Changing a nanobody against Thermotoga maritima EngB, round by round

A protein surface that mixes an exposed tryptophan, prolines and aliphatic side chains with charged residues and open backbone poses an awkward chemical problem. A binder has to cover the greasy parts while supplying partners for the polar groups it takes out of water. Here that surface belonged to the probable GTP-binding protein EngB from Thermotoga maritima, and the binder was a 120-residue nanobody.

Target sequence: MIIRDVELVKVARTPGDYPPPLKGEVAFVGRSNVGKSSLLNALFNRKIAFVSKTPGKTRSINFYLVNSKYYFVDLPGYGYAKVSKKERMLWKRLVEDYFKNRWSLQMVFLLVDGRIPPQDSDLMMVEWMKSLNIPFTIVLTKMDKVKMSERAKKLEEHRKVFSKYGEYTIIPTSSVTGEGISELLDLISTLLKEN

Starting nanobody: QVQLVESGGGLVQAGGSLRLSCAASGFTVSDFNMAWFRRAPGKEREFVAYINGETGFLEYTDSVKGRFTISRDHAKNTVSLQMNSLRPEDTAVYYCAKKDKRPGTEFDYWGQGTRVTVSA

Predicted structure:
Amino acid sequence: MIIRDVELVKVARTPGDYPPPLKGEVAFVGRSNVGKSSLLNALFNRKIAFVSKTPGKTRSINFYLVNSKYYFVDLPGYGYAKVSKKERMLWKRLVEDYFKNRWSLQMVFLLVDGRIPPQDSDLMMVEWMKSLNIPFTIVLTKMDKVKMSERAKKLEEHRKVFSKYGEYTIIPTSSVTGEGISELLDLISTLLKEN
Amino acid sequence: QVQLVESGGGLVQAGGSLRLSCAASGFTVSDFNMAWFRRAPGKEREFVAYINGETGFLEYTDSVKGRFTISRDHAKNTVSLQMNSLRPEDTAVYYCAKKDKRPGTEFDYWGQGTRVTVSA
């Protein structure tokens, strides 16, 4: 897939804020600081995935219009320490409403830090998406920061953990080196049936 | 075997109203996600209205918000589209479509369409 145009067209805080569904849609989610914005910018081949926001107000869904035909959706991060129970429940409601109601969503890309074992919050996210029948693909981020000698072991460790939940595609990536970016774009192109 | 049959199309003057109906067989309308799409002459098929079978969530394309209402009737096993304040740009063939409740699935069954013509 070649991305020619990207625009942030909506910052949604409720389902009433969603832009009209288009030809296809994929979403991105992960722990706070997993490198989601950097990965999106690498996919877009431009620095757009950062939108000026009030710090601590990450409870919105960003809709990027791609090639005037598709949405790439940036879901708010999870697992941030020192958030209130109320803030966690608001996050859960925002994301649950999106998952349950957005009929045009075709795939969720779950970003997981490739340098460390999957965290409990990542596994809880997997269980939750599975219970809602949400299709997802696992994306390991920051693979440029994994020692070459440990790379195969790290990949296998992640594969073993996630295999307990089902058979999932796992794509290693780096926004620094560009590893896996073409593979992700090709998968997205296939999912969206881009001509 | 699943079947969707649209009716209620026709010729209407701008500002008028029509009610489209989609009769479903082979499944219960209330158990699935239902939508209306339309295709204007020389254009691609576009989304019009959607109702989520589980949650009842409604979604409309921007150009029809406040004018069109999707609804369903369990007893008749139908989905309807009430179209008010019609405009010439609403002229199209309107299609009813069914989708599995599971996210990431496509609309898998379509009706034959019903033609709506809105004259100036």

All structures and outcomes below were predicted by computer, and none was tested at the bench. Numbering is sequential along each chain, with no antibody scheme.

At the start, the nanobody's F47, Y50, K99 and F107 surrounded target W103. CDR2 reached target residues K100 to R102, while CDR3 lay along the target's L105, N133 and I134. In each round a script made changes to the parent sequence, meaning the best design up to then.

1. F57N in CDR2 came with K99I and R102H in CDR3. F57 had rested against target P15 and N101, K99 had leaned on target W103, and binder R102 had grazed target N133. Predicted binding was reduced, and the parent sequence was kept. The variant could not be placed reliably, so its contacts offered no explanation.

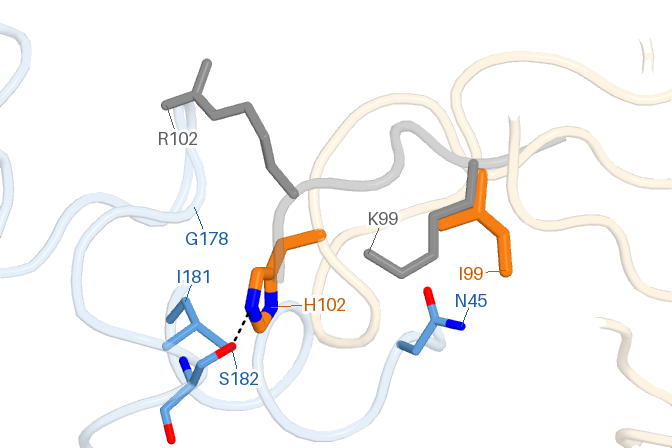
R102H and K99I are shown near target N45, G178, I181 and S182, with the parent overlaid on the new pose, old side chains gray, new ones orange and target residues blue. These views use one predicted model apiece and draw its polar contacts as dashes; the text counts only contacts that most of the models share.

2. N52T replaced a CDR2 asparagine that hydrogen bonded to the backbone of target K100. This single change was predicted to be harmful and was dropped. No trustworthy binding geometry emerged. Threonine can also donate a hydrogen bond, but its shorter, branched side chain may not reproduce the reach and angle of the amide.

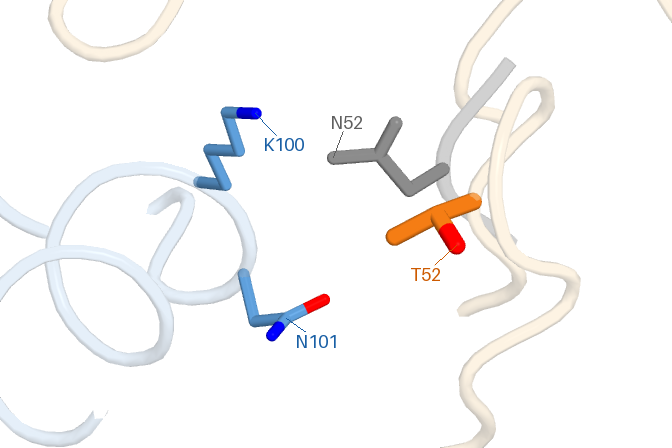
N52T is shown beside target K100 and N101.

3. F57W, K99L and F107M altered the ring lying on target P15 and N101 and two CDR3 side chains flanking target W103. The set was computed to be unfavorable and was discarded. Its position on the target was uncertain. All three replacements were hydrophobic, which suggests that greasiness alone was not enough here.

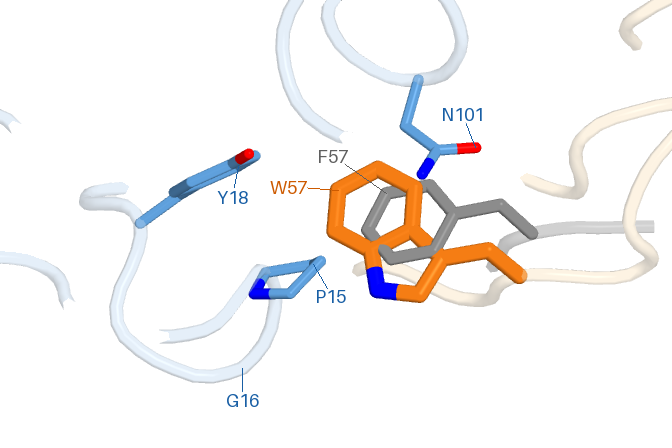
F57W is shown with target P15, G16, Y18 and N101.

4. P103Y changed a CDR3 proline that sat against target N133 and I134. It was predicted to stabilize the complex greatly, and the variant became the parent sequence. The tyrosine kept those neighbors, added target F99, L105 and P135, and hydrogen bonded to the F99 backbone. Binder E59 also gained a hydrogen bond to target W103, and binder G104 paired its backbone with that of the same tryptophan. Fuller coverage of the hydrophobic patch probably helped, and removing the proline may have let the loop settle.

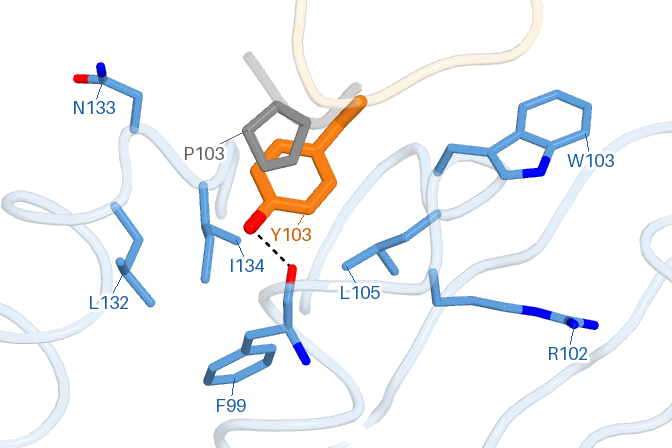
P103Y is shown among target F99, L105, N133 and I134.

5. Y50I changed a CDR2 neighbor of target W103, and T105L changed a CDR3 residue that touched target S104. Together they were expected to enhance affinity, and both were carried forward. I50 still met the tryptophan, while the new leucine spread across target K23, G24, W103, S104 and Q106. That broader coverage is a plausible cause, although neither change was tried alone.

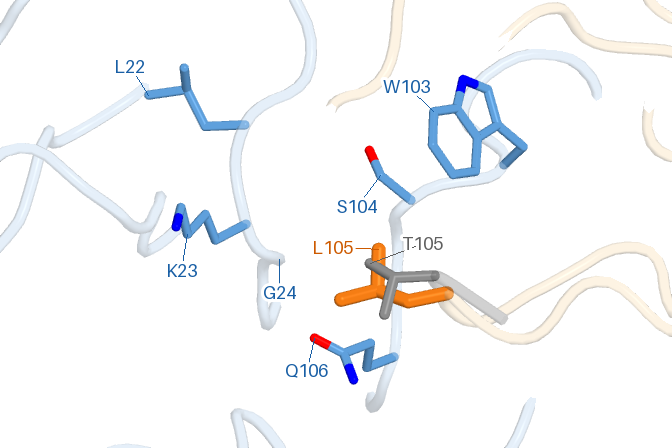
T105L is shown with target K23, G24, W103, S104 and Q106.

6. I50V, E59Y and Y103V were made together. I50 had touched target W103. E59 had contacted target P21 and W103 and formed a salt bridge with target R102, and Y103 had covered the patch around target I134. Predicted binding was sharply reduced, so the parent sequence stood. V50 still reached the tryptophan, but Y59 turned to target P15, Y18 and N101, and V103 retained only target L105, I134 and P135. Binder D62 also left target P20, and binder L105 left target W103 and S104. Losing the salt bridge may have been costly, but this round could not separate the three changes.

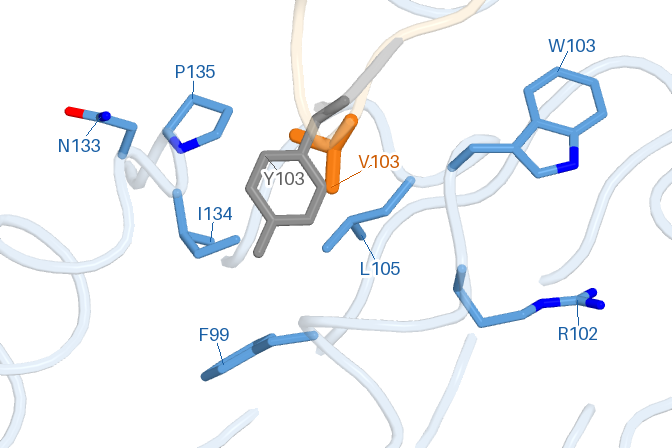
Y103V is shown with target F99, L105, I134 and P135.

7. R102P replaced a CDR3 arginine that only brushed target F99, K100, W103 and L132. The change was predicted to destabilize the complex and was not kept. Proline made similarly faint contact with target W103 and L132. The contacts explain little, though proline could have restricted the loop or removed a useful charge.

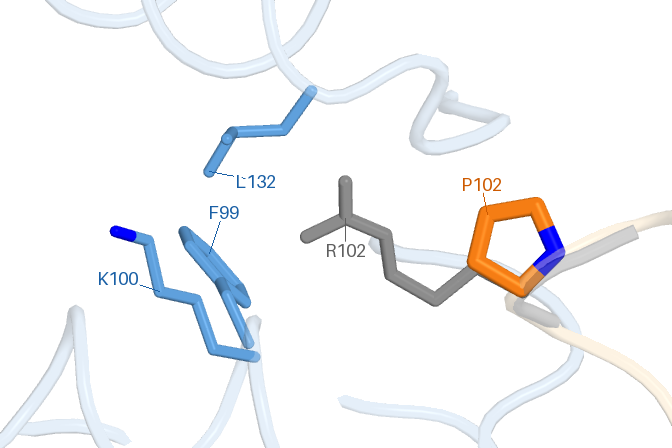
R102P is shown near target F99, K100 and L132.

8. N52E, E59D and G104H all involved polar contacts. N52 had bonded to the backbone of target K100, E59 to target R102 and W103, and G104 to the backbones of target W103 and L105. The combination was computed to be highly unfavorable and was rejected. With no dependable structure, the cause remains a guess: glutamate cannot normally donate a hydrogen bond, aspartate shortens the reach to the arginine, and histidine adds bulk where two backbones meet.

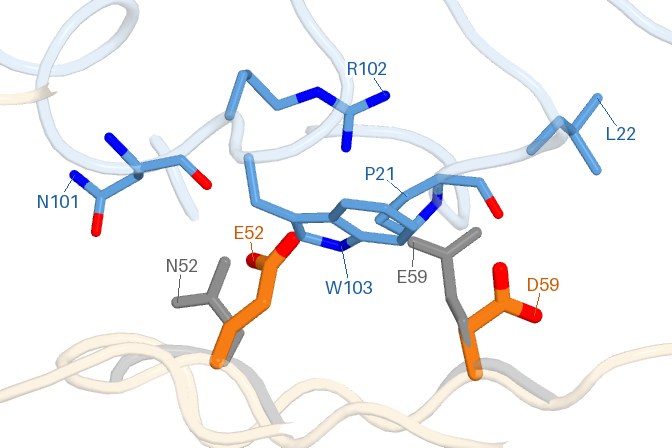
E59D and N52E are shown near target P21, N101, R102 and W103, with the parent overlaid on the new pose.

9. T55H replaced a CDR2 threonine hydrogen bonded to target N101, and K99I replaced the lysine alongside target W103. The pair was expected to reduce affinity substantially, and neither was retained. The nanobody had no well-defined placement. Histidine may have been too large for the threonine's role, but K99I could equally have been responsible.

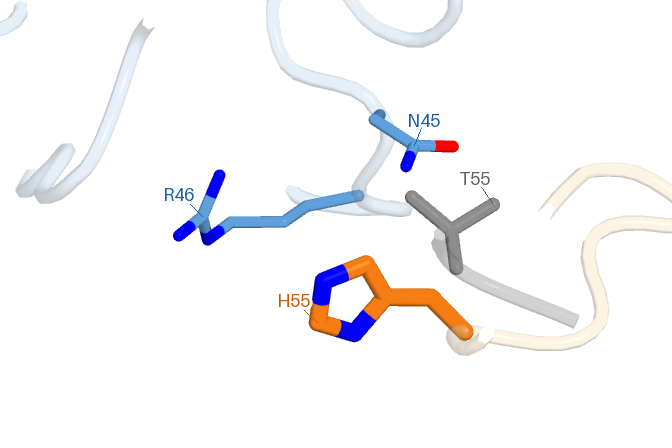
T55H is shown near target N45 and R46, with the parent overlaid on the new pose.

10. E54P and L58I in CDR2 were combined with Y103V. E54 had formed a salt bridge with target K100, L58 had no lasting target contact, and Y103 had bonded to the backbone of target F99 while covering the hydrophobic patch. Predicted binding was improved, and all three entered the parent sequence. Neither P54 nor I58 held on to the target, and V103 lay against target L105, I134 and P135. Binder R102 came to rest on target K100, while binder K99 and L105 eased away from target W103. The contacts do not readily explain the gain, which might reflect a better CDR2 shape. Since valine was acceptable here, the predicted loss in round 6 more likely involved I50V or E59Y.

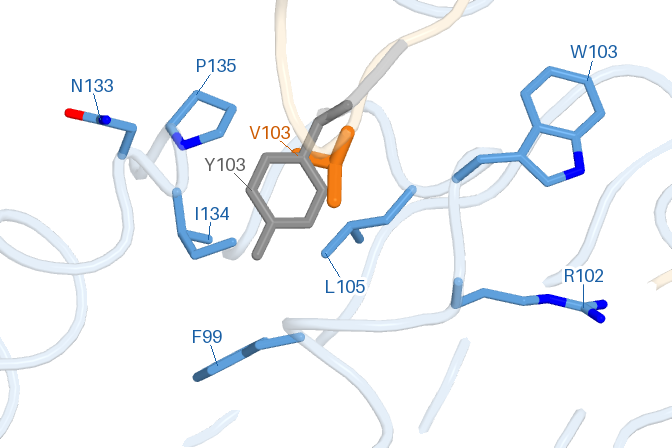
Y103V is shown among target F99, L105, N133, I134 and P135.

11. R102P, V103Y and L105W all fell in CDR3. The arginine had touched target K100 and bonded to the backbone of target L132, the valine had occupied the patch around target I134, and the leucine had met target G24, S104 and Q106. The trio was predicted to be harmful and was set aside. Y103 regained its bond to target F99, and W105 reached target P21 to K23, bonding to the L22 backbone. P102, however, only skimmed the surface. Given round 7, the proline is a reasonable suspect, and the larger aromatic contacts evidently did not ensure a gain.

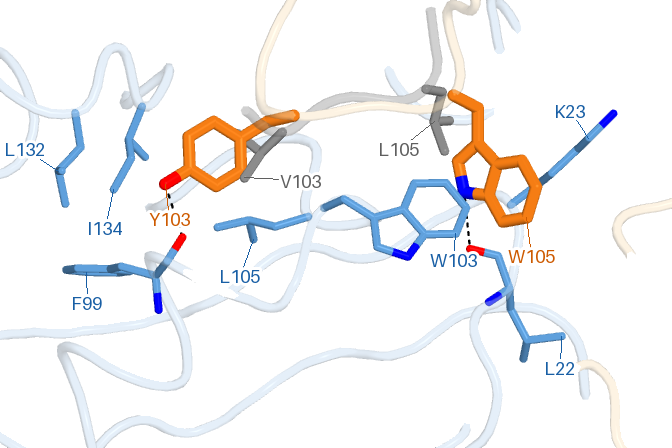
L105W and V103Y are shown with target L22, K23, F99, W103 and I134.

12. G104N changed only the glycine whose backbone paired with those of target W103 and L105. It was predicted to destabilize the complex severely, so glycine stayed. No reliable arrangement of the two proteins was found. The likely reason is that such a close backbone approach leaves little room for a side chain, which would also fit round 8.

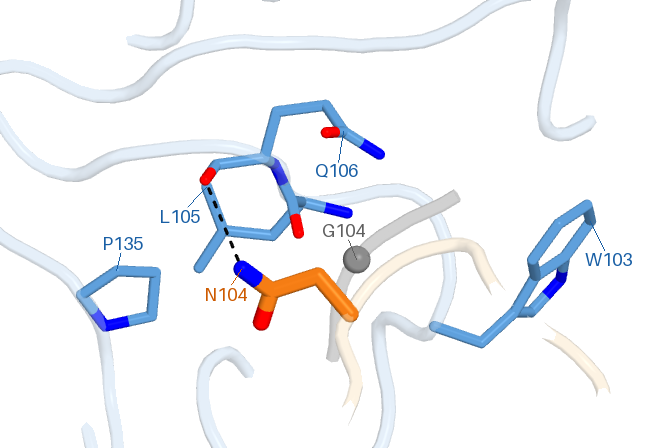
G104N is shown with target W103, L105, Q106 and P135.

13. N52W, E59D and K99D altered the hydrogen bond partner of target K100, the salt bridge partner of target R102, and a lysine by then only grazing target W103. Predicted binding was greatly reduced, and the parent sequence remained. The binding mode was unresolved. Tryptophan probably could not stand in for a small amide, though either aspartate may have contributed.

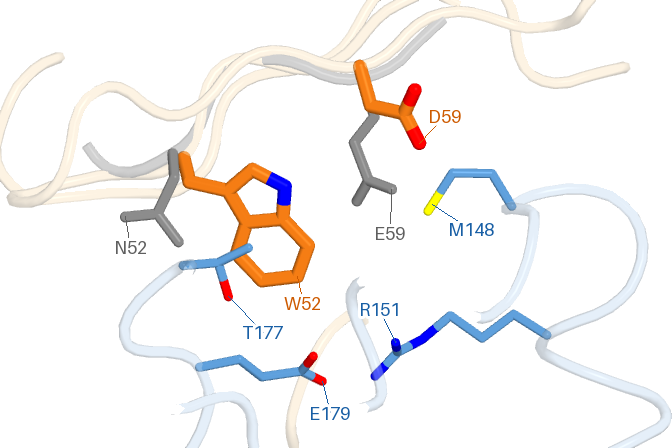
E59D and N52W are shown near target M148, R151, T177 and E179, with the parent overlaid on the new pose.

14. N52L, K99V and V103Q changed the amide bonded to target K100, the lysine near target W103, and the valine on target L105, I134 and P135. These were computed to be very unfavorable and were dropped. The new contacts could not be assigned with confidence. Chemically, the set put a nonpolar group at a hydrogen bonding site and a polar one on a hydrophobic patch, and either mismatch could have mattered.

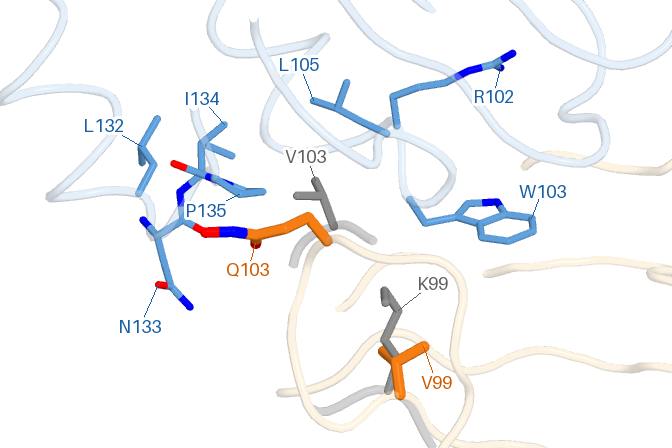
V103Q and K99V are shown with target W103, L105, I134 and P135.

15. I50Y restored the original tyrosine where isoleucine touched target W103. With it came V103G, on the patch around target I134, and L105Y, beside target G24, S104 and Q106. A large reduction in affinity was expected, and none was kept. The model gave no convincing placement. Glycine would leave the patch uncovered and loosen the loop, while the tyrosines may have crowded their neighbors.

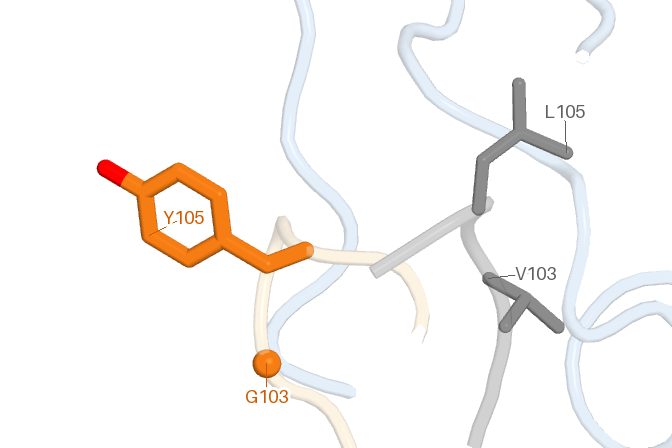
L105Y and V103G are shown with the parent overlaid on the new pose and no target residue near enough to draw.

16. L105Y was paired with E106G. The leucine had lain across target G24, S104 and Q106, and the glutamate had made only glancing contact with target Q106. The pair was predicted to be very harmful and was rejected. The complex was too uncertain to interpret. An aromatic ring may suit binder position 105 less well than leucine, consistent with rounds 11 and 15, but a new glycine could also have made CDR3 too flexible.

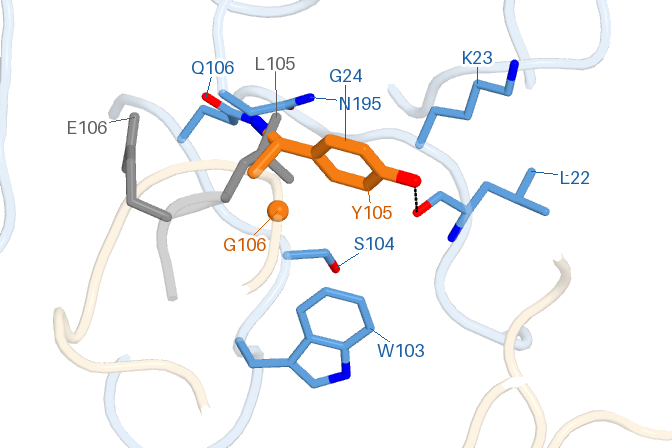
L105Y and E106G are shown with target K23, G24, S104 and Q106.

17. K99M and G104V replaced the lysine at the edge of target W103 and the glycine paired with the backbones of target W103 and L105. They were predicted to destabilize the complex strongly, leaving the parent sequence in place. No clear binding position emerged. Round 12 points to loss of the glycine as a sufficient explanation, so little can be concluded about the methionine.

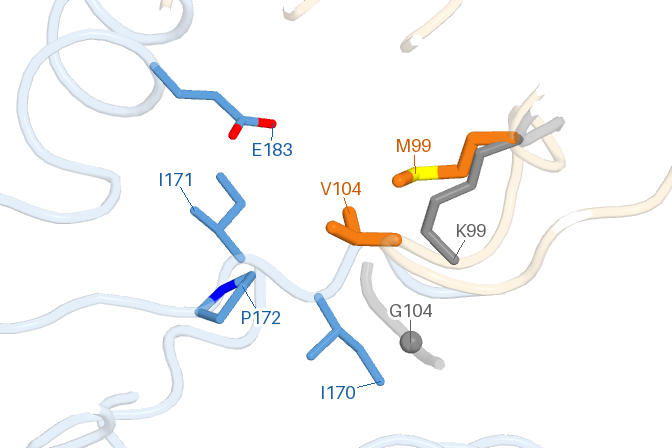
G104V and K99M are shown near target I170, I171, P172 and E183, with the parent overlaid on the new pose.

18. R102K and V103T changed the arginine spanning target K100 and L132 and the valine against target L105, I134 and P135. Predicted binding was much reduced, and both were discarded. The modelled placement was unreliable. Lysine keeps the charge but lacks arginine's hydrogen bonding geometry, and threonine keeps valine's shape but adds a hydroxyl, so either small difference may have counted.

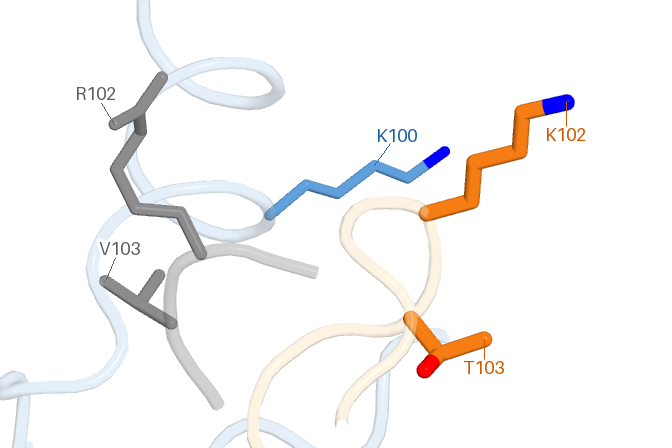
V103T and R102K are shown with target K100.

The best design overall came from round 10 and carried Y50I, E54P, L58I, P103V and T105L relative to the start. Its predicted binding was greatly improved over the starting nanobody, and its interface was modelled with confidence.

Final nanobody: QVQLVESGGGLVQAGGSLRLSCAASGFTVSDFNMAWFRRAPGKEREFVAIINGPTGFIEYTDSVKGRFTISRDHAKNTVSLQMNSLRPEDTAVYYCAKKDKRVGLEFDYWGQGTRVTVSA

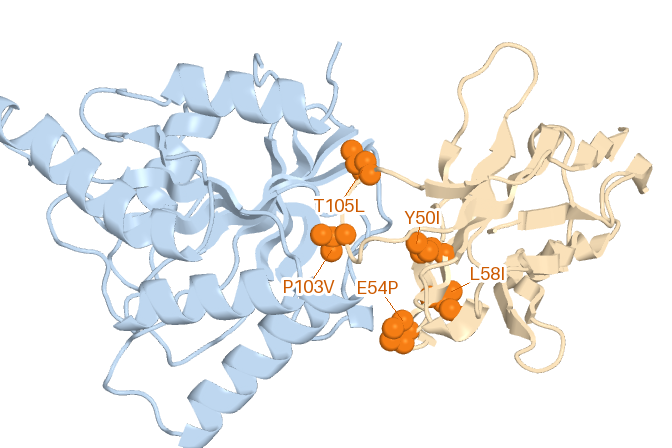
The whole final complex is shown with the target pale blue, the binder pale orange and the side chains that differ from the start as orange spheres.

The predictions favor a binder that surrounds target W103 with hydrophobic side chains, here F47, I50 and F107, and lays CDR3 backbone against target W103 and L105 through a glycine at position 104. Binder position 103 should cover the target's L105, I134 and P135, as both tyrosine and valine did. Leucine was the preferred residue at binder position 105, though it was never tested alone, and arginine at binder position 102 reached target K100 and L132.

On the CDR2 side, the favored design kept a small amide at 52 for the backbone of target K100, threonine at 55 for target N101, phenylalanine at 57 over target P15 and Y18, and glutamate at 59 for target R102. Single changes argue most directly against adding a side chain at binder position 104, placing proline at 102 or swapping N52 for threonine. Combined changes give weaker grounds to avoid glycine, glutamine or threonine at 103, aromatics at 105, and replacement of E59 or K99.